Side-chain changes in a minibinder against a Streptomyces YceI-like protein

The surface that the binder covers comprises a loop bearing two adjacent phenylalanines, the strands beside it, a glycine-rich loop and part of a helix. It belongs to the target, a lipid/polyisoprenoid-binding YceI-like domain-containing protein from Streptomyces. All structures and binding outcomes described here are computed predictions, not measurements.

Target sequence: MAVFGNTVEFKPGTGTYTIDPAQSTVRFRIRNFFGLAVVRGTFAVSGGELVVGDPAESSTVEAVVSAASIDTGNEKRDAHVREAGFLDVATHTEMHFRGERVEAGDGAYLVHGRLTVRGISKPAALTLDAVSGDERRLVCHAVTTVDRYAFGVTKGKGSMGRHLTLDLDVVAERR

Starting binder sequence: MRELTPEERKELEDDMALLGIDPALFSEPALVYLYEGIKAAVNGEIDSEDEEVEADIRERLAQ

Structure prediction before any mutation:
């Protein structure tokens, strides 16, 4: 059964895959100012691990993202986001996702886990909607929405959007 | 005719600068309307991400 794409079926081999930071990216967008401005940016992935199980629902993931790596294409904005009123990167250098349960769903997998931002950990889910690769390598795409207020990132309330849409492109290599 | 105080204007314009929005493109009534909308959102009176709120604001700014 094809659950990861429309025309190409790929079933990853079981085992442990190490995330390749150089080939992986977190992209986000946030609507601001009543939709008058959309800010787009990236975070660098620091590392992590995917364990592909059989059945696939037994799989787990751990991913680490550099908070300081925020890049929206505007240096003044990026500096503000790193400050204590936003991400507070001096105190909280990394953000983490730990996927604890995988659930098959409507043409995709849901990866349920916990997201840690600013040292605050909350339940979160990723929609894994594309997987490709070969016997040594996985290429994955996932989407999620993050409520920044849940993590204490509340500066700019009213003028900046509350929810971020994230697109995660992850490349991992078999151990 | 409501005008923004210097403090209100600085607050709004600092936000606009971070978002890449040029305040010179807006009339004073439009700036007041945006500022009041932001305060309403801060106070929980409106949801700034609500599509109907966004559409209403765009419509009023176009006038």
């Amino acid at each position: 059964m094809a659950v990861f794409g429309n025309t190409v079926e790929f079933k990853p081999g079981t085992g442990t895959y190490t995330i390749d930071p150089a080939q992986s990216t977190v992209r986000f967008r946030i609507r601001n100012f009543f939709g008058l401005a959309v800010v787009r940016g990236t975070f660098a992935v620091s590392g992590g691990e995917l364990v592909v199980g059989d059945p696939a629902e037994s799989s787990t993931v751990e991913a680490v993202v550099s908070a300081a790596s925020i890049d929206t294409g505007n240096e003044k904005r990026d500096a503000h986001v790193r400050e204590a009123g936003f991400l507070d990167v001096a105190t909280h250098t990394e953000m983490h996702f730990r996927g604890e349960r995988v659930e098959a769903g409507d043409g995709a997998y849901l990866v349920h886990g916990r997201l840690t931002v600013r040292g605050i950990s909350k339940p979160a889910a990723l929609t894994l909607d594309a997987v490709s690769g070969d016997e040594r390598r996985l290429v994955c795409h996932a989407v999620t929405t993050v409520d920044r207020y849940a993590f204490g990132v509340t500066k700019g309330k009213g003028s900046m959007g509350r929810h971020l849409t994230l697109d995660l492109d992850v490349v991992a290599e078999r151990r | 005719m409501r005008e923004l105080t210097p403090e209100e204007r600085k607050e709004l314009e600092d936000d606009m600068a971070l978002l890449g929005i040029d305040p010179a493109l807006f009339s004073e009534p439009a700036l007041v309307y945006l500022y009041e909308g932001i305060k309403a959102a801060v106070n929980g009176e409106i949801d700034s991400e609500d599509e109907e709120v966004e559409a209403d604001i765009r419509e009023r700014l176009a006038q």

The binder has 63 residues and three helices. Each design changes the running best, initially the starting binder, and is compared with it.

The first design combines p.Leu19Thr and p.Ser48Lys. Leu19, in the binder's first helix, rests against target Asn32, Phe33 and Met160, while Ser48, in a loop, touches target Phe34. If both changes are made, the binder is predicted to bind far worse. No reliable bound arrangement emerges. Shortening a hydrophobic side chain or placing a charge beside an aromatic ring could each be responsible.

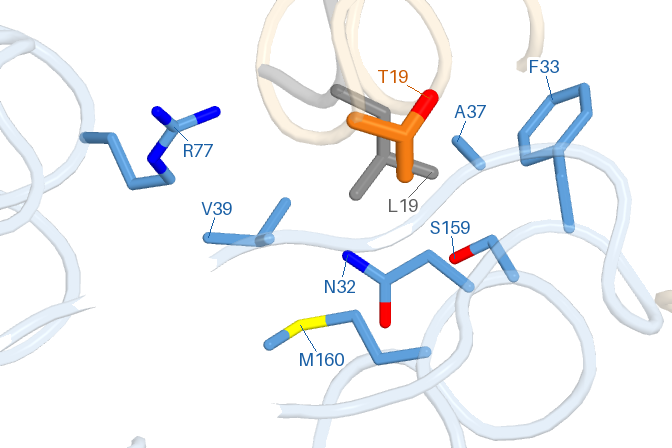
The p.Leu19Thr change near target Asn32, Phe33 and Met160, with the old side chain gray, the new one orange and target residues blue. Here and below, any dashes link polar atoms that lie close in one sampled model; a bond that most other predictions lack is treated as absent in the text.

The change p.Met16Leu alters a first-helix residue that lies against target Phe33. With it, the binder likely ranks far below the running best. Leucine still touches Phe33, but binder Leu12 loses that ring and binder Asp15 loses its hydrogen bond to target Ser159. The branched side chain may fit less easily than flexible methionine, shifting the helix.

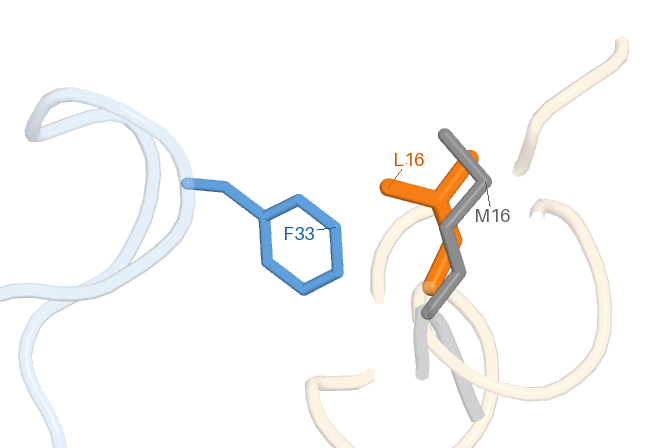
The p.Met16Leu change beside target Phe33.

Further along this helix, p.Leu18Gln replaces a leucine that touches target His80 and hydrogen-bonds through its backbone to target Arg77. The change is predicted to reduce affinity relative to the running best. The backbone bond survives but the His80 contact does not, suggesting that a polar amide covers the histidine ring less well.

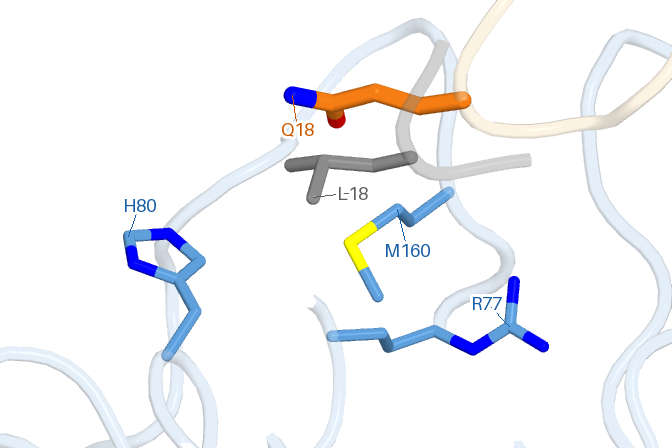
The p.Leu18Gln change near target Arg77 and His80.

In the second helix, p.Ile38Met replaces a residue contacting target Phe33, Phe34, Gly158 and Ser159. This variant should bind about as well as the running best, and it is not kept. Methionine retains Phe33 and Gly158, while binder Leu19 gains Ser159 and binder Leu34 gains target Leu36. A different hydrophobic side chain of similar bulk apparently suffices.

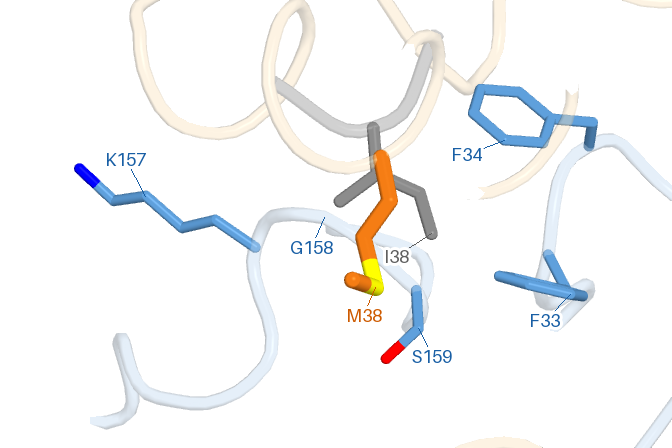
The p.Ile38Met change among target Phe33, Phe34, Gly158 and Ser159.

The next design pairs p.Leu34Tyr with p.Leu61Met. Binder Leu34, in the second helix, touches target Phe33, and Leu61, in the third, only grazes target Leu36. Introducing both decreases the predicted affinity. Tyrosine reaches target Phe33 and Phe34, and methionine reaches Phe33, but the binder's Leu12 and Asp15 lose their holds on target Phe33 and Ser159, respectively. Crowding around the phenylalanines may displace the first helix, though neither change can be singled out.

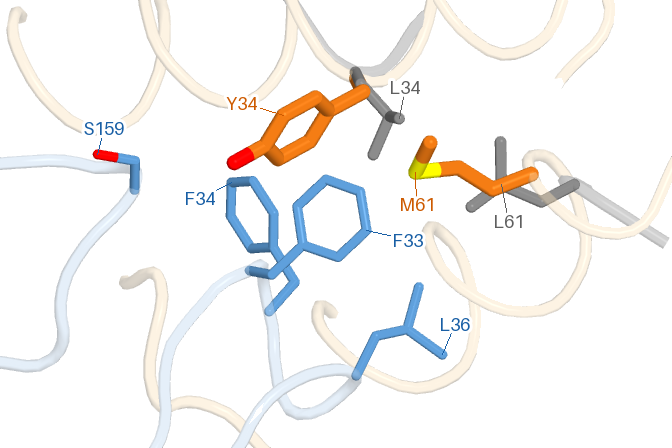
The p.Leu34Tyr and p.Leu61Met changes near target Phe33, Phe34 and Leu36.

Another pairing joins p.Leu34Ile, at the same contact with target Phe33, to p.Glu49Thr. Binder Glu49 sits in a loop against target Gly161 and Arg162, hydrogen-bonding to the backbone of Arg162 and His163 and to the His163 side chain. The modelled interface after these changes is plausibly far less stable. The binder finds no dependable placement. Threonine lacks the reach and charge of glutamate, which could break those bonds, but the two effects are not separated here.

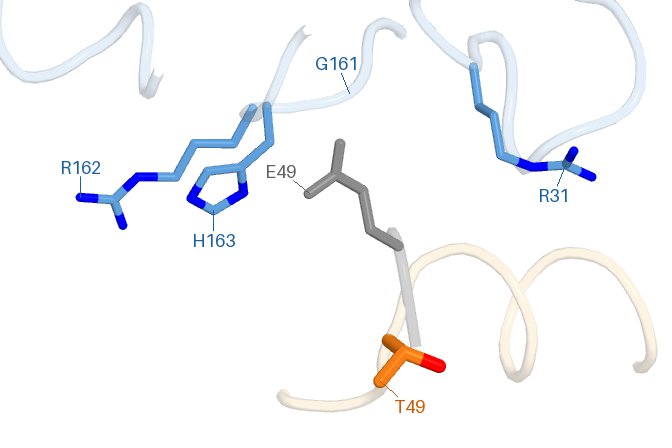
The p.Glu49Thr change near target Gly161, Arg162 and His163.

The changes p.Leu19Trp and p.Ile57Phe also come together. Binder Leu19 contacts target Asn32, Phe33 and Met160, and Ile57, in the third helix, contacts target Phe34. If both are made, the binder is expected to bind better, and this design becomes the running best. Tryptophan keeps Phe33 and Met160 and extends to target Arg77 and Phe86, while Phe57 stays against Phe34. Both rings plausibly bury more surface, although their individual shares are unresolved.

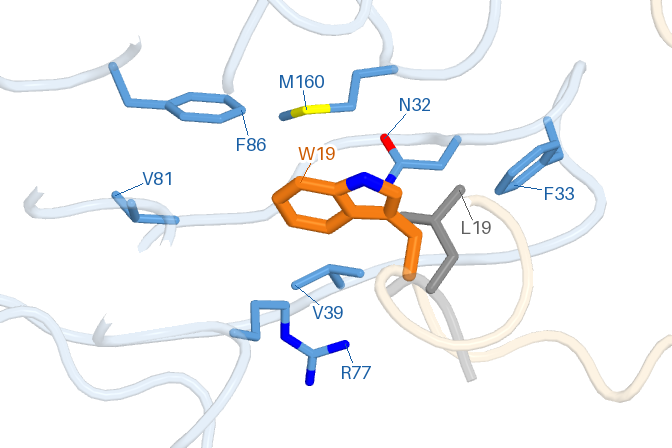
The p.Leu19Trp change among target Phe33, Arg77, Phe86 and Met160.

On this background, p.Leu34Ile is made alone, at a leucine now touching target Phe33 and Phe34. With it, the binder likely ranks above the running best, so the change is carried forward. Isoleucine leaves both rings for target Leu36, perhaps easing crowding around them. The result also points to p.Glu49Thr as the likelier cause of the earlier paired loss, although the background differs.

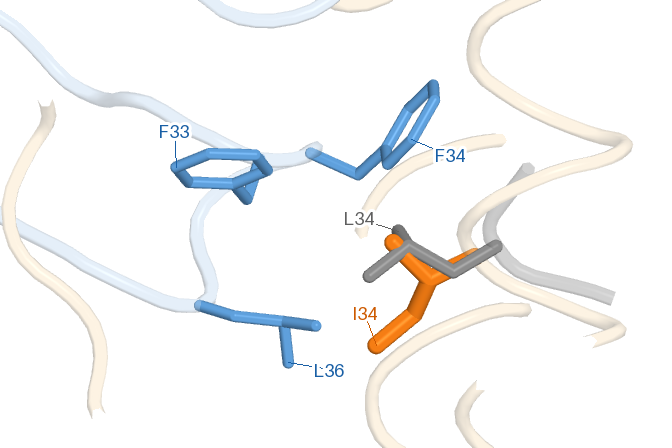
The p.Leu34Ile change near target Phe33, Phe34 and Leu36.

In the third helix, p.Glu54Ser replaces a glutamate that forms a salt bridge with target Arg31 and lies against target Phe34 and Gly35. Compared with the running best, it is predicted to reduce affinity. Serine hydrogen-bonds to the Phe34 backbone but gives up both the salt bridge and the packing. It may be too short to cover this part of the loop.

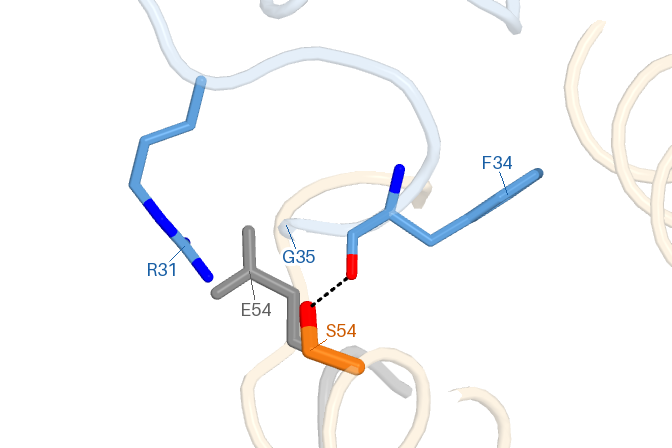
The p.Glu54Ser change near target Arg31, Phe34 and Gly35.

The change p.Phe57Ile restores the starting residue at a position facing target Phe34. This variant is expected to bind far less tightly than the running best. Isoleucine still touches Phe34, but binder Trp19 loses target Phe33 and binder Ile34 loses target Leu36. The ring at position 57 thus appears to matter in its own right, perhaps by seating the loop for other contacts.

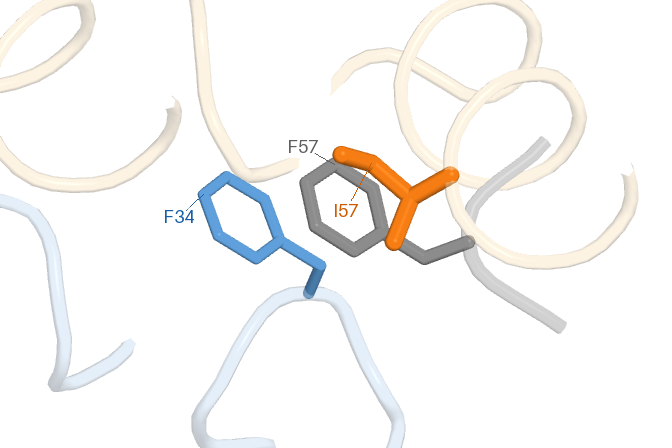
The p.Phe57Ile change beside target Phe34.

With p.Ile38Gly, the second helix loses a side chain that contacts target Phe33, Phe34 and Gly158. Introducing it greatly decreases the predicted affinity. Glycine scarcely reaches Phe34 and Gly158, and binder Trp19 loses target Val81, Phe86 and its backbone hydrogen bond to Asn32. Unlike methionine, glycine probably leaves a cavity between the target's loops, and it may also loosen the helix.

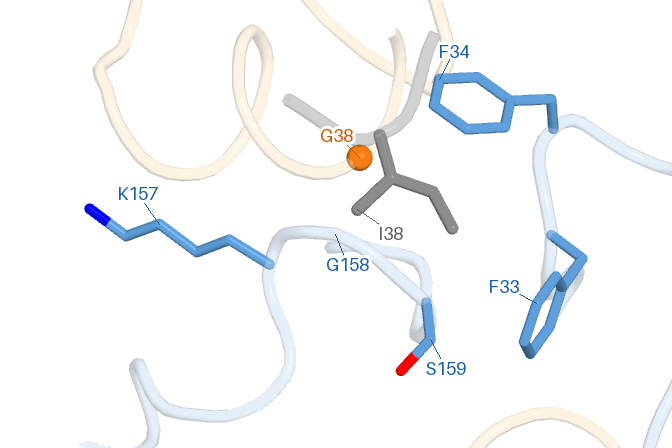
The p.Ile38Gly change near target Phe33, Phe34 and Gly158.

In the loop after the first helix, p.Ile21Ala replaces a residue touching target Phe33, Leu36 and Ala37. The resulting interface is plausibly more stable in the prediction, and the design becomes the running best. Alanine keeps only Phe33, while binder Phe26 now meets Leu36. The smaller side chain may let this binder loop settle more comfortably.

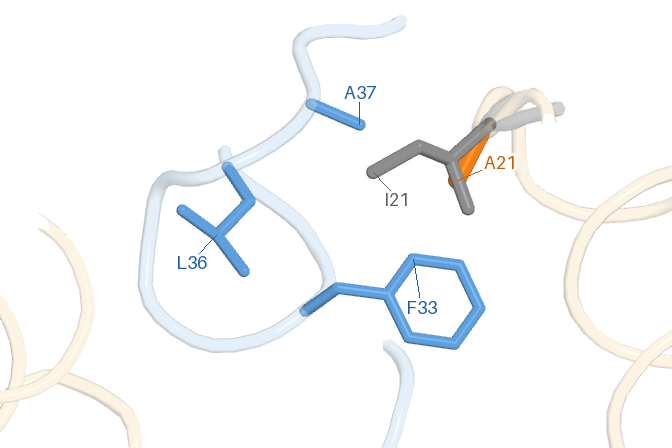
The p.Ile21Ala change near target Phe33, Leu36 and Ala37.

The change p.Phe57Tyr adds a hydroxyl to a ring now contacting target Phe34 and Leu36. If it is made, the binder is predicted to bind about equally well, and phenylalanine is retained. Tyrosine keeps Phe34 but not Leu36. Set beside the isoleucine result, this suggests that an aromatic ring against Phe34 is the important feature.

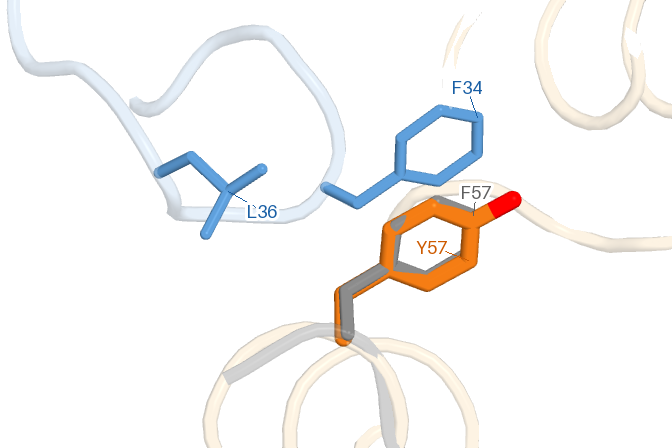
The p.Phe57Tyr change beside target Phe34 and Leu36.

In the second helix, p.Gly37Tyr replaces a glycine in marginal contact with target Phe34. With this change, the binder likely ranks below the running best. Tyrosine lies against Phe34, and binder Leu18 gains target Lys76. These added contacts do not explain the decline, though strain from fitting a large ring is possible.

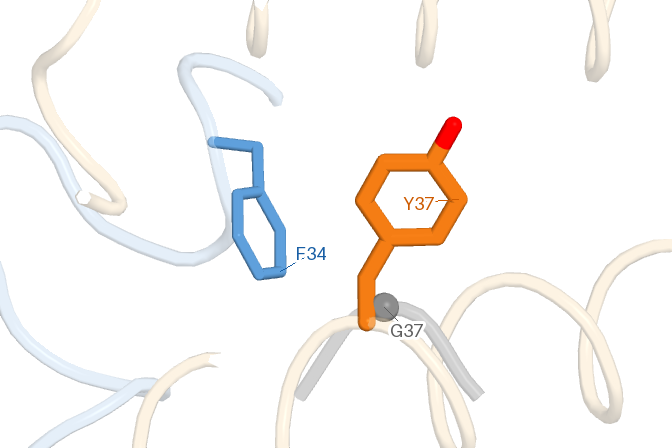
The p.Gly37Tyr change beside target Phe34.

At the binder's C terminus, p.Gln63Ile replaces a residue with no lasting target contact. It is predicted to roughly preserve affinity and is not adopted. Isoleucine likewise stays clear of the target, which probably explains the indifference, although binder Trp19 loses its contact with target His80.

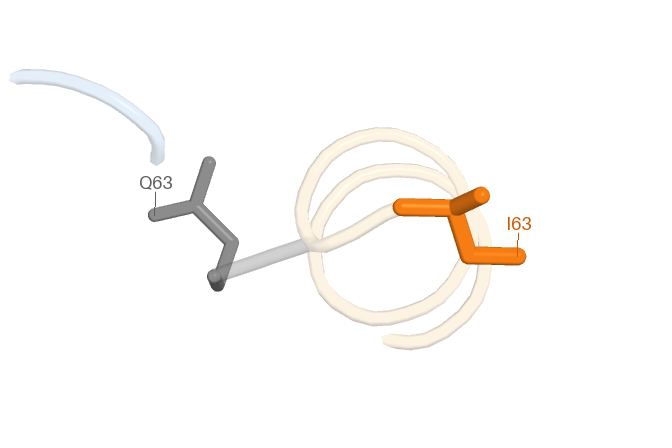
The p.Gln63Ile change, with the old binder laid onto the new pose and no target residue close enough to be drawn.

The change p.Glu54His revisits the glutamate that pairs with target Arg31 and covers target Phe34 and Gly35. This variant should bind about as well as the running best, which stays in place. Histidine loses the salt bridge yet keeps both packing contacts. Since serine lost these too and fared worse, covering the loop seems to matter more than the charge.

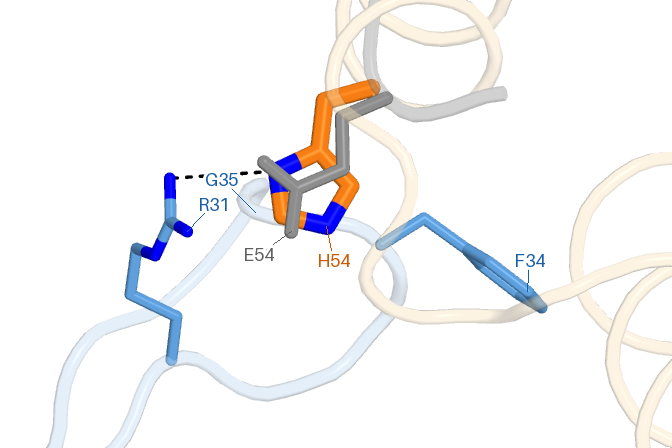
The p.Glu54His change near target Arg31, Phe34 and Gly35.

With p.Trp19Met, the binder gives up a ring contacting target Phe33, Arg77, His80, Val81, Phe86 and Met160, at a position whose backbone hydrogen-bonds to target Asn32. Introducing methionine sharply decreases the predicted affinity. The complex has no trustworthy modelled arrangement. Although leucine served in the starting binder, this interface seems to depend on the broad, rigid indole, which a flexible chain cannot match.

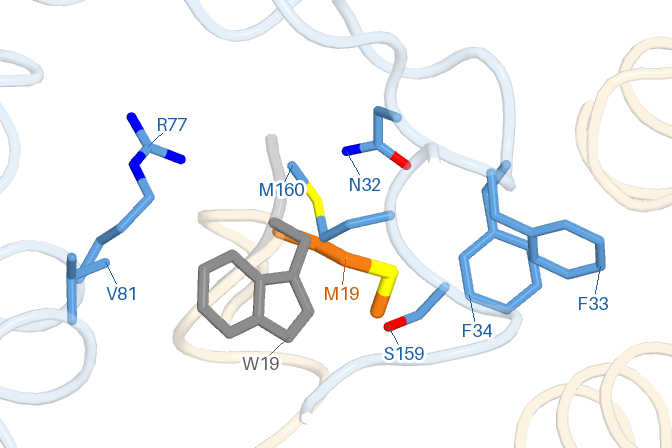
The p.Trp19Met change among target Asn32, Phe33, Arg77, Val81 and Met160.

A further design combines p.Leu18Pro and p.Ile34Leu. Binder Leu18 touches target Arg77 and His80, with a backbone hydrogen bond to Arg77, and binder Ile34 touches target Leu36. The modelled interface is plausibly far less stable afterwards. Proline only brushes Arg77, leucine returns to target Phe33 and Phe34, and binder Phe26 loses Leu36. Proline may distort the first helix, but the reversion also undoes an earlier gain, so both could contribute.

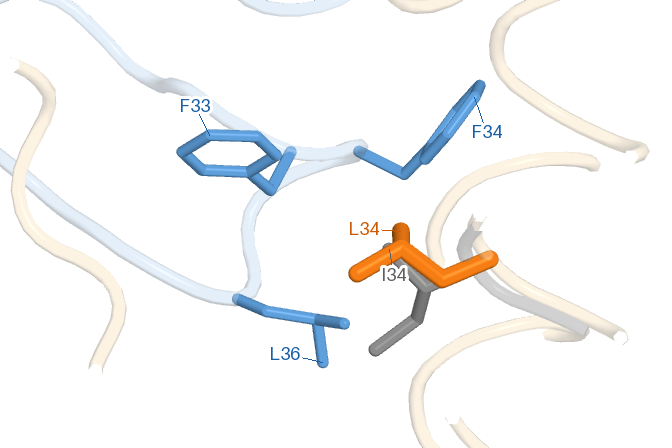
The p.Ile34Leu change near target Phe33, Phe34 and Leu36.

The best design overall carries p.Leu19Trp, p.Ile21Ala, p.Leu34Ile and p.Ile57Phe. It is predicted to bind far better than the starting binder, with a confidently modelled interface.

Final binder sequence: MRELTPEERKELEDDMALWGADPALFSEPALVYIYEGIKAAVNGEIDSEDEEVEADFRERLAQ

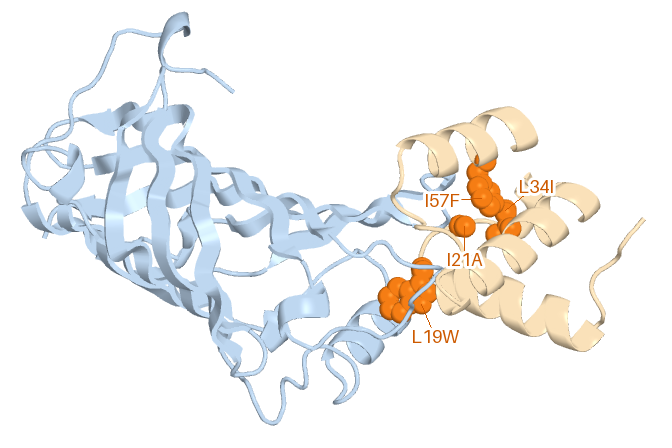
The whole final complex, with the target pale blue, the binder pale orange and side chains that differ from the start as orange spheres.

The predictions favor a binder that surrounds target Phe33 and Phe34 with well-fitted hydrophobic side chains. They favor tryptophan at binder position 19, reaching from Phe33 to target Arg77, Phe86 and Met160, phenylalanine or tyrosine at 57, and isoleucine or methionine at 38. Methionine is preferred at 16, leucine at 18 against target His80, isoleucine at 34 against target Leu36, and the small alanine at 21. Position 54 appears to need enough length to cover target Phe34 and Gly35, with or without a charge. Glutamate at 49, bonded to target Arg162 and His163, seems worth keeping, though it was changed only in a pair. The predictions disfavor shrinking positions 19, 38, 54 or 57, putting leucine at 16 or glutamine at 18, and adding a bulky ring at 37.